Side-chain changes in a nanobody designed against a DUF4296 domain-containing protein

Target, a DUF4296 domain-containing protein from Flavobacteriia: MKKVIYLCVVFAIFGCSKNPVQQPKVLLDEETMENILFDVAILQSAKANSPEVLQSNNIDTKDFIYKKYKIDSATYHQNNRYYAGDVRKHKHMHKRVLARLEELTKSQTNTITK

Starting binder, a 122-residue nanobody numbered sequentially along its chain: EVQLVESGGGVVQPGGSLRLSCAASGFDIRFSNMYWYRQAAGIERELIASINYIFFKNYADSVKGRFTISRDNSENTMYLQMNSLRAEDTGLYYCVKNIKPTARYRDEDLVWGQGTLVTVSS

Computed backbone of the complex, before any changes:
Amino acid sequence: MKKVIYLCVVFAIFGCSKNPVQQPKVLLDEETMENILFDVAILQSAKANSPEVLQSNNIDTKDFIYKKYKIDSATYHQNNRYYAGDVRKHKHMHKRVLARLEELTKSQTNTITK
Amino acid sequence: EVQLVESGGGVVQPGGSLRLSCAASGFDIRFSNMYWYRQAAGIERELIASINYIFFKNYADSVKGRFTISRDNSENTMYLQMNSLRAEDTGLYYCVKNIKPTARYRDEDLVWGQGTLVTVSS
């Protein structure tokens, strides 16, 4: 009984207090990671809906992100895995990204109106 | 420190052309939403052209087909090519950016240049 309770408590502590995914060599802060997730969502939407704009401006989604944030592929993927391992933080980041996308949609309908 | 410096304004005859420049410093224009506004005497500022950070362009109906917004990323400079100029295009032209490139806060979080004067007269 005590060994089973101790094991459950240990697993609960890991899930509540620490990210089990290895920390990246270059840890991006939460705001930077959120901005990356937002830009990826926008670029993926543009690729799906207006690929001619990306093509005429020679925009590749990952290359754009790497240049904007001055990171390489390894840093991007390590941070992506790290933040995904923190379920609560990752959920809150996605909620904020969605809120920003909704705000952008309202702003675009008001840009250069009548 | 963020700065926007307009140049290229001047006096031109109707039907003429001008190219305005907006030299940016303190940020990278590749990743910003940028705007051109104009203000004629006694009138509120009018948004006339925009280019967003993923290169979508929009124009006011009054300038569409005559004005072209563009960027030179290597010079960190935005341009407004103005063709077929008319007397009603006379005004002070401002380069503008959002502080938050993805949120489009035109009312609270805009950075303005000082403006460059365009006069269209014979």
């Amino acid at each position: 009984m005590k060994k089973v309770i101790y094991l459950c408590v240990v697993f609960a502590i890991f899930g509540c207090s620490k990210n089990p995914v290895q920390q990246p060599k270059v840890l991006l802060d939460e705001e930077t990671m959120e901005n990356i997730l937002f830009d990826v969502a926008i670029l993926q939407s543009a690729k799906a809906n207006s690929p001619e704009v990306l093509q005429s401006n020679n925009i590749d989604t990952k290359d754009f992100i790497y240049k904007k944030y001055k990171i390489d592929s390894a840093t991007y993927h390590q941070n992506n895995r790290y933040y995904a391992g923190d379920v609560r933080k990752h959920k809150h980041m996605h909620k904020r990204v969605l809120a920003r996308l909704e705000e952008l949609t309202k702003s675009q309908t008001n840009t250069i109106t009548k | 420190e963020v700065q926007l410096v307009e140049s290229g304004g001047g006096v031109v005859q109707p039907g003429g052309s001008l190219r305005l420049s907006c030299a940016a410093s303190g940020f990278d224009i590749r990743f910003s939403n940028m705007y051109w506004y104009r203000q004629a005497a006694g009138i509120e500022r009018e948004l006339i052209a925009s280019i967003n950070y993923i290169f979508f362009k929009n124009y006011a109906d009054s300038v569409k087909g005559r004005f072209t917004i563009s960027r030179d990323n290597s010079e960190n400079t935005m341009y407004l090519q103005m063709n077929s100029l008319r007397a009603e295009d006379t005004g002070l032209y401002y380069c503008v950016k959002n502080i938050k490139p993805t949120a489009r806060y035109r009312d609270e979080d805009l950075v303005w240049g000082q403006g460059t004067l365009v006069t269209v007269s014979s």

The site is largely helical and mixes nonpolar with charged side chains. In the binder's CDR1 loop, Phe31 rests against target Phe64 and Lys68. In CDR2, Tyr53 hydrogen-bonds to target Asp39 and meets target Ile42 and Phe64, while Ile54, Phe55 and Phe56 together cover target Ile42, Ser50, Val53, Asn57 and Ile59. All structures and outcomes here are computed predictions, unconfirmed by experiment. Each step changes the binder and is compared with the best design so far.

The first step is p.Ser50Gly, at a CDR2 serine that grazes target Ile112. After this change, the binder is predicted to bind about as before. Gly50 makes no lasting contact with the target, which suggests that the serine contributes little. The starting design is retained.

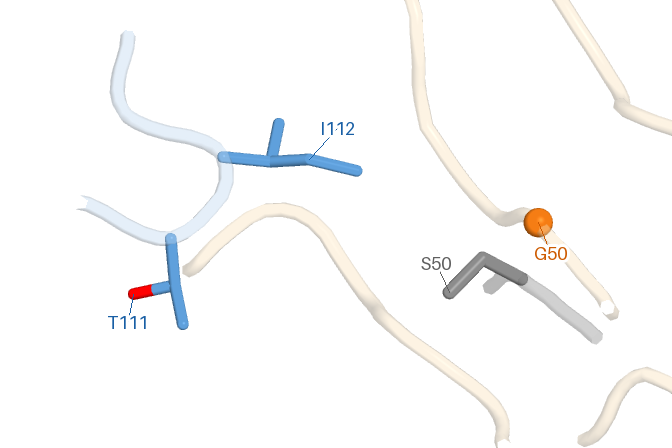
Binder change p.Ser50Gly beside target Thr111 and Ile112, with the old side chain in gray, the new one in orange and target residues in blue. The close-ups each come from a single predicted structure, whose polar contacts are dashed; some don't hold up in repeat predictions, and the text doesn't count them.

Next, p.Phe31Glu + p.Tyr105His replaces the CDR1 ring lying against target Phe64 and Lys68, along with a CDR3 tyrosine that brushes target Glu103. For this variant, binding is expected to decrease. No reliable pose emerges, so the new contacts are unknown. Placing a carboxylate beside target Phe64 is a plausible cost, but the two changes cannot be separated, and neither is kept.

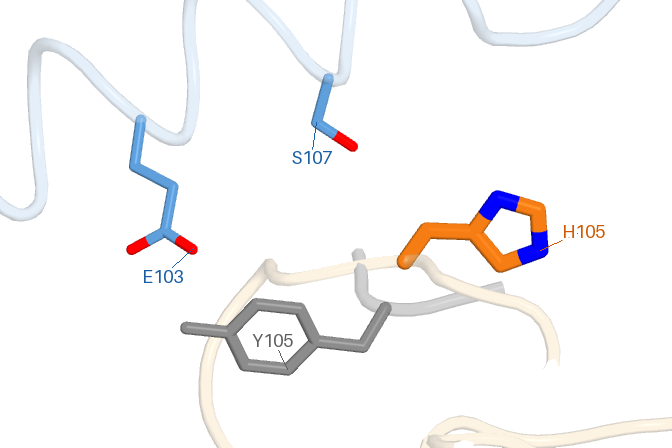
Binder change p.Tyr105His, with the variant laid onto the earlier pose, near target Glu103 and Ser107.

The pair p.Thr102Ile + p.Arg106Leu alters CDR3, where Thr102 only just reaches target Arg100 and Arg106 has no regular partner. Carrying both, the modelled complex appears about as stable as the best design so far. The binder shifts and Ile102 meets target Phe38, while Leu106 stays free of the target. The new nonpolar contact brings no evident net gain, and the starting design stands.

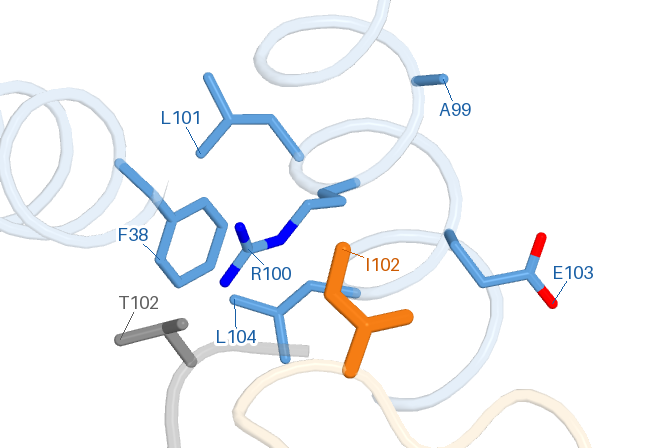
Binder change p.Thr102Ile, with the old binder laid onto the new pose, near target Phe38, Arg100 and Leu104.

Also in CDR3, p.Ala103Pro replaces an alanine that has no persistent target contact. After this change, the binder is predicted to bind more tightly. Pro103 itself only skims target Arg100, but the pose moves and binder Thr102 gains hydrogen bonds to target Lys68 and Tyr69. Proline restricts the backbone and may hold the loop where its neighbour can form these bonds, apparently outweighing a new approach of like charges between binder Arg30 and target Lys67. The change is carried forward.

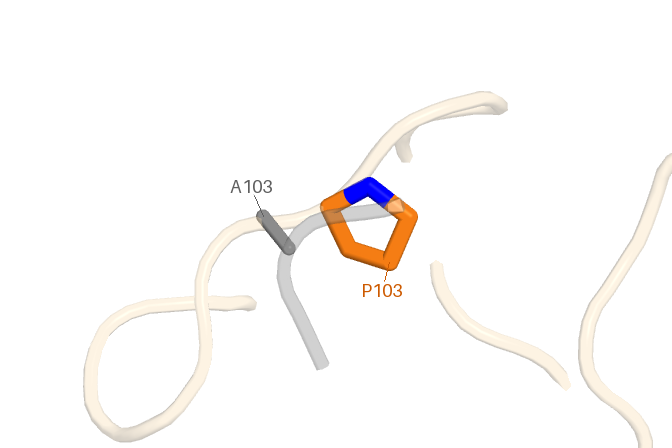
Binder change p.Ala103Pro, with the old binder laid onto the new pose and no target residue close enough to draw.

The change p.Arg104Trp removes a CDR3 arginine that lies against target Arg100 despite their shared positive charge. With tryptophan there, binding is expected to fall relative to the best design so far. Trp104 contacts target Glu103 and Leu104, and binder Pro103 reaches target Phe38. However, binder Thr102 loses its packing with target Asn35 and Phe38 and its hydrogen bond to target Lys68. The bulky ring probably draws the loop out of place, and Arg104 stays.

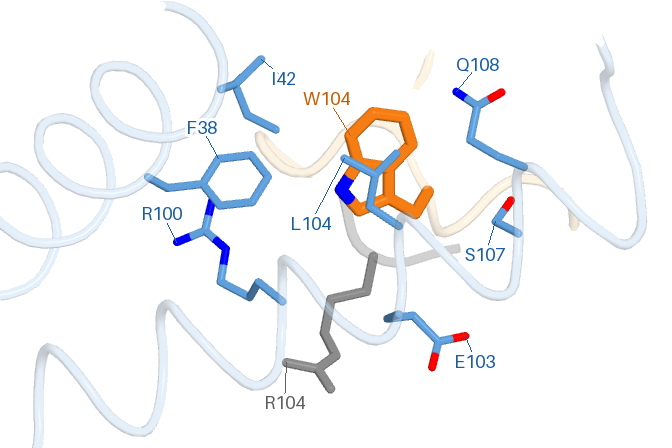
Binder change p.Arg104Trp, with the old binder laid onto the new pose, near target Phe38, Arg100, Glu103 and Leu104.

The step p.Ile54Val + p.Tyr105Ile involves two loops. At this stage Ile54 sits against target Ile42 and Leu43, and Tyr105 against target Glu103 and Ser107. Carrying this pair, the predicted complex appears less stable than the best design so far. Its pose is too uncertain for contacts to explain the result, and this step alone cannot assign the loss to either change. The pair is set aside.

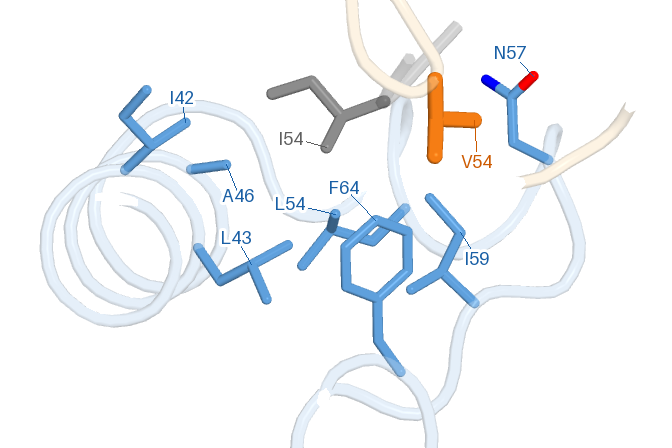
Binder change p.Ile54Val among target Ile42, Leu43, Ala46 and Leu54.

With p.Thr102Ser, CDR3 loses a single methyl group. The threonine nestles against target Asn35 and Phe38, hydrogen-bonds to target Lys68 and Tyr69, and makes a backbone hydrogen bond with target Arg100. After the change, the binder is predicted to bind more loosely. Ser102 holds no steady contact, and binder Arg104 no longer rests against target Arg100. Since serine keeps the hydroxyl, the methyl probably helps seat the residue and orient its hydrogen bonds. Thr102 is retained.

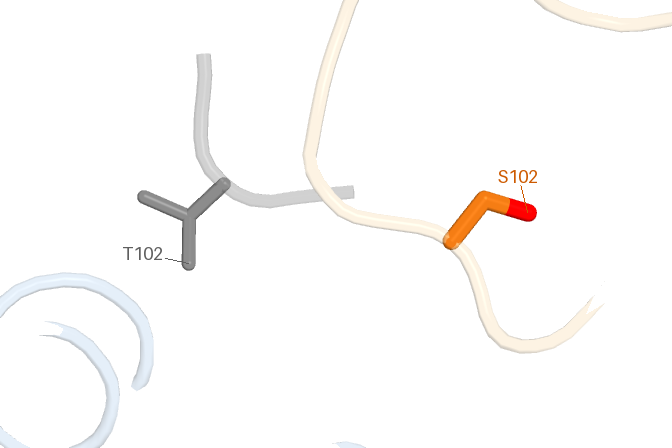
Binder change p.Thr102Ser, with the old binder laid onto the new pose and no target residue within drawing range.

The change p.Arg104Tyr returns to the arginine alongside target Arg100. For this variant, binding is expected to decrease. Tyr104 makes only glancing contact with target Arg100. Binder Pro103 gains target Phe38, while binder Thr102 loses that contact and its hydrogen bonds to target Lys68 and Tyr69. Both aromatic replacements thus seem to unsettle Thr102 at a cost greater than any relief of charge repulsion, and the arginine is kept.

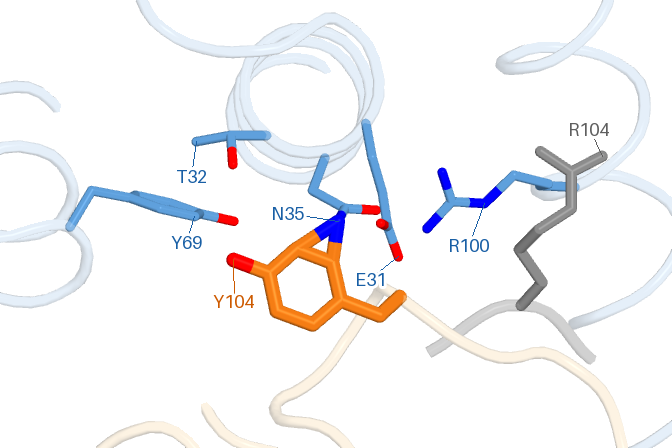
Binder change p.Arg104Tyr, with the old binder laid onto the new pose, near target Glu31, Asn35, Tyr69 and Arg100.

Next, p.Asp28Glu + p.Ile54Val lengthens a CDR1 aspartate with no settled target contact and shortens the isoleucine beside target Ile42 and Leu43. Carrying both, the modelled complex appears far more stable than the best design so far. Glu28 remains unengaged, whereas Val54 contacts target Ile42, Leu43, Ala46 and Leu54. Binder Tyr53 gains packing with target Ile42 and Leu43, binder Phe55 takes over target Val53 from binder Phe56, and binder Tyr105 leaves target Ser107. The smaller valine may let CDR2 settle more closely. It is never tested alone, however, and its poorer result with p.Tyr105Ile shows that the accompanying change matters. Both changes are carried forward.

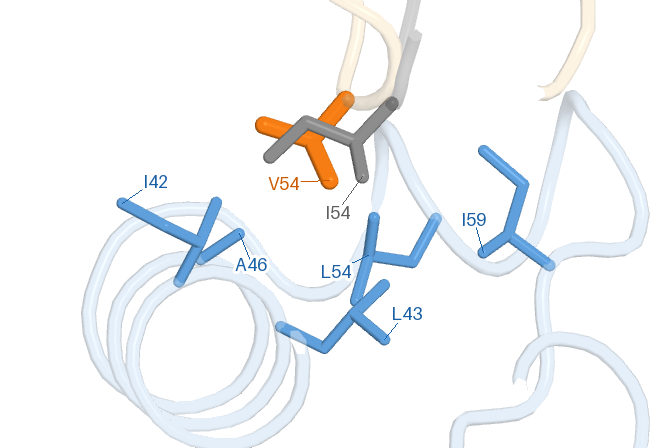
Binder change p.Ile54Val with target Ile42, Leu43, Ala46, Leu54 and Ile59.

The change p.Tyr53Arg replaces the CDR2 tyrosine that hydrogen-bonds to target Asp39 and lies against target Ile42, Leu43 and Phe64. After it, the binder is predicted to bind much more loosely. Arg53 forms a salt bridge with target Asp39 and still meets target Phe64, but brings its positive charge close to target Lys68. Binder Val54 also loses target Ala46 and Leu54. The salt bridge apparently cannot make up for the repulsion and lost nonpolar packing, so Tyr53 stays.

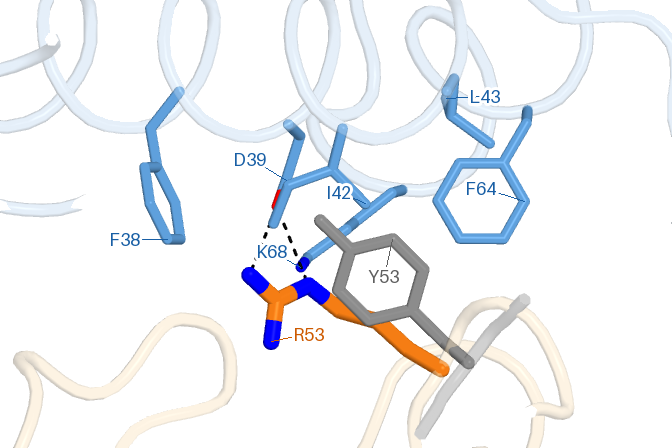
Binder change p.Tyr53Arg among target Asp39, Ile42, Leu43, Phe64 and Lys68.

Further along CDR2, p.Asn58Arg alters an asparagine in faint contact with target Gln108. For this variant, binding is expected to stay about level with the best design so far. The pose shifts, Arg58 hydrogen-bonds to target Ser107, and binder Pro101 meets target Asn35. A peripheral hydrogen bond may do little more than replace one to water. The change is not adopted.

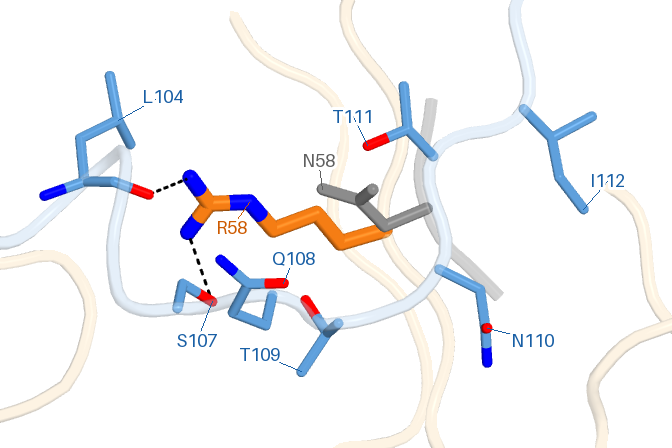
Binder change p.Asn58Arg near target Ser107, Gln108 and Ile112.

The pair p.Phe31Val + p.Tyr53Trp shrinks one aromatic residue and enlarges another. Phe31 contacts target Phe64, Lys67 and Lys68, while Tyr53 bonds to target Asp39 and contacts target Ile42, Leu43 and Phe64. Carrying the pair, the predicted complex appears far less stable. There is no dependable pose from which to read contacts. Either change could spoil the fit around target Phe64, and both are discarded.

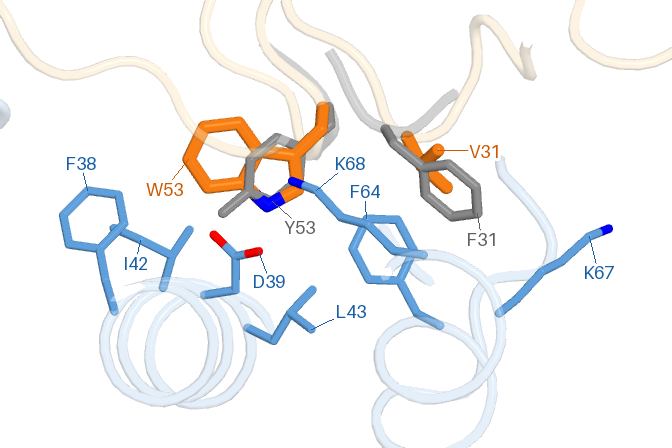
Binder changes p.Phe31Val + p.Tyr53Trp with target Asp39, Ile42, Phe64, Lys67 and Lys68.

The change p.Phe56Arg replaces a CDR2 ring that now only brushes target Ser50. After it, the binder is predicted to bind more tightly. The pose shifts, and Arg56 makes just a light contact with target Gln108, so the contacts do not explain the gain. A charged side chain may simply suit a position with so little packing. The change is carried forward.

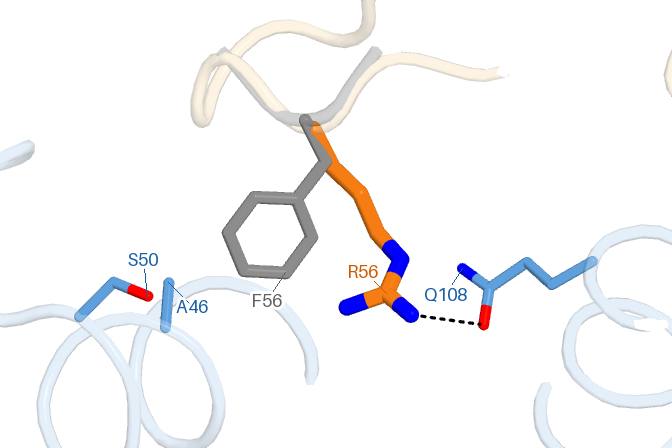
Binder change p.Phe56Arg near target Ala46, Ser50 and Gln108.

At the adjacent position, p.Phe55Gly removes the ring covering target Val53, Asn57 and Ile59. For this variant, binding is expected to drop sharply. Gly55 scarcely reaches target Val53 and Asn57. In the shifted pose, binder Arg56 gains a hydrogen bond to target Ser50, but binder Val54 loses target Ile42. The ring probably both buries nonpolar surface and steadies the loop, which flexible glycine cannot do. Phe55 is retained.

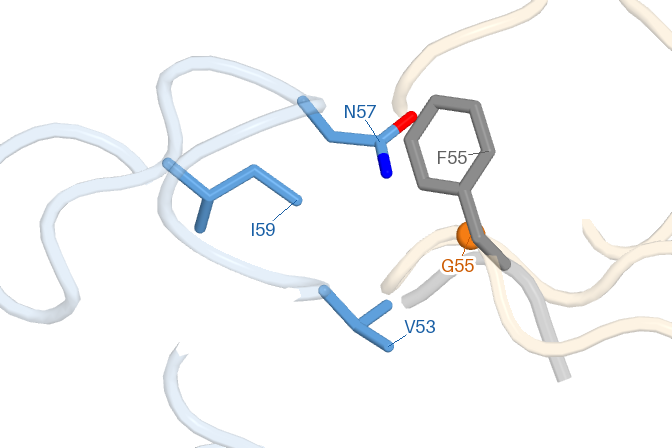
Binder change p.Phe55Gly beside target Val53, Asn57 and Ile59.

In CDR1, p.Phe31Trp enlarges the residue that rests against target Phe64, Lys67 and Lys68 and makes a backbone hydrogen bond with that last lysine. Carrying it, the modelled complex appears much less stable than the best design so far. Trp31 touches the same residues but lacks the backbone bond, the pose moves, and binder Thr102 loses its hydrogen bond to target Tyr69. The larger ring may displace the binder enough to disturb CDR3, and Phe31 stays.

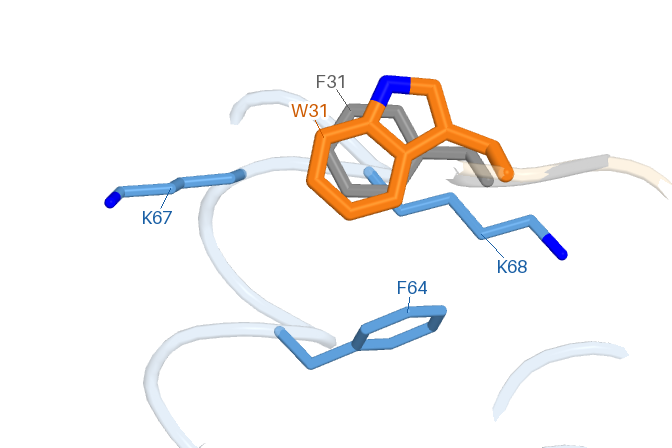
Binder change p.Phe31Trp against target Phe64, Lys67 and Lys68.

The step p.Phe31Ala + p.Tyr53Trp trims the same ring beside target Phe64, Lys67 and Lys68, and replaces the tyrosine that bonds to target Asp39 and contacts target Ile42 and Phe64. After these changes, the binder is predicted to bind far more loosely. The pose shifts, and Ala31 keeps target Phe64 and Lys68 but loses target Lys67 and the backbone bond. Trp53 lies against target Asp39, Ile42, Leu43 and Phe64 without the tyrosine's hydrogen bond. Losses at either position could be responsible, and neither change is kept.

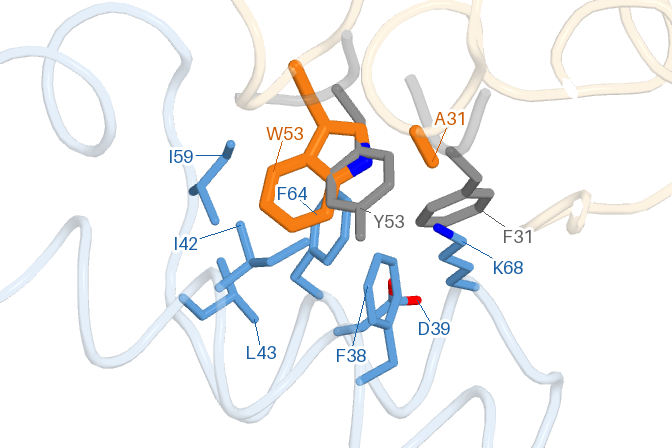
Binder changes p.Phe31Ala + p.Tyr53Trp among target Asp39, Ile42, Leu43, Phe64 and Lys68.

The best design overall carries p.Asp28Glu + p.Ile54Val + p.Phe56Arg + p.Ala103Pro. Its interface is modelled with confidence, and it is predicted to bind far better than the starting design.

Its sequence is: EVQLVESGGGVVQPGGSLRLSCAASGFEIRFSNMYWYRQAAGIERELIASINYVFRKNYADSVKGRFTISRDNSENTMYLQMNSLRAEDTGLYYCVKNIKPTPRYRDEDLVWGQGTLVTVSS

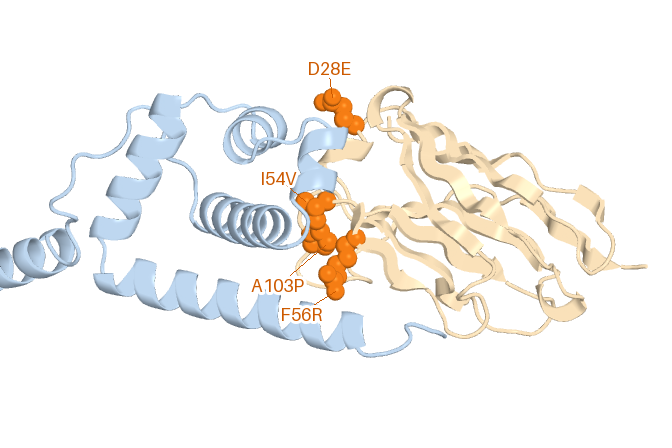
The whole final complex, with the target in pale blue, the binder in pale orange and side chains that differ from the start as orange spheres.

Against this target, the predictions favor a closely fitted nonpolar core with side chains of particular sizes. Binder position 31 suits phenylalanine, against target Phe64, Lys67 and Lys68. Position 53 suits tyrosine, whose ring meets target Ile42 and Phe64 while it hydrogen-bonds to target Asp39. Position 55 suits a large nonpolar ring over target Val53, Asn57 and Ile59. A compact valine at 54 fits among target Ile42, Leu43, Ala46 and Leu54, although its benefit is seen only together with binder Glu28. The lightly engaged position 56 does better with arginine than with phenylalanine.

In CDR3, the predictions favor proline at 103 beside threonine at 102, which contacts target Asn35 and Phe38 and hydrogen-bonds to target Asp39, Lys68 and Tyr69. Binder Lys100 and Arg104 flank them with salt bridges to target Glu31 and Glu34, respectively. The predictions disfavor tryptophan at 31, arginine at 53, glycine at 55, serine at 102 and aromatic rings at 104, and they show no gain from the changes tried at 50 and 58. A new contact is unlikely to help if it loosens the CDR2 packing or the hydrogen bonds of binder Thr102.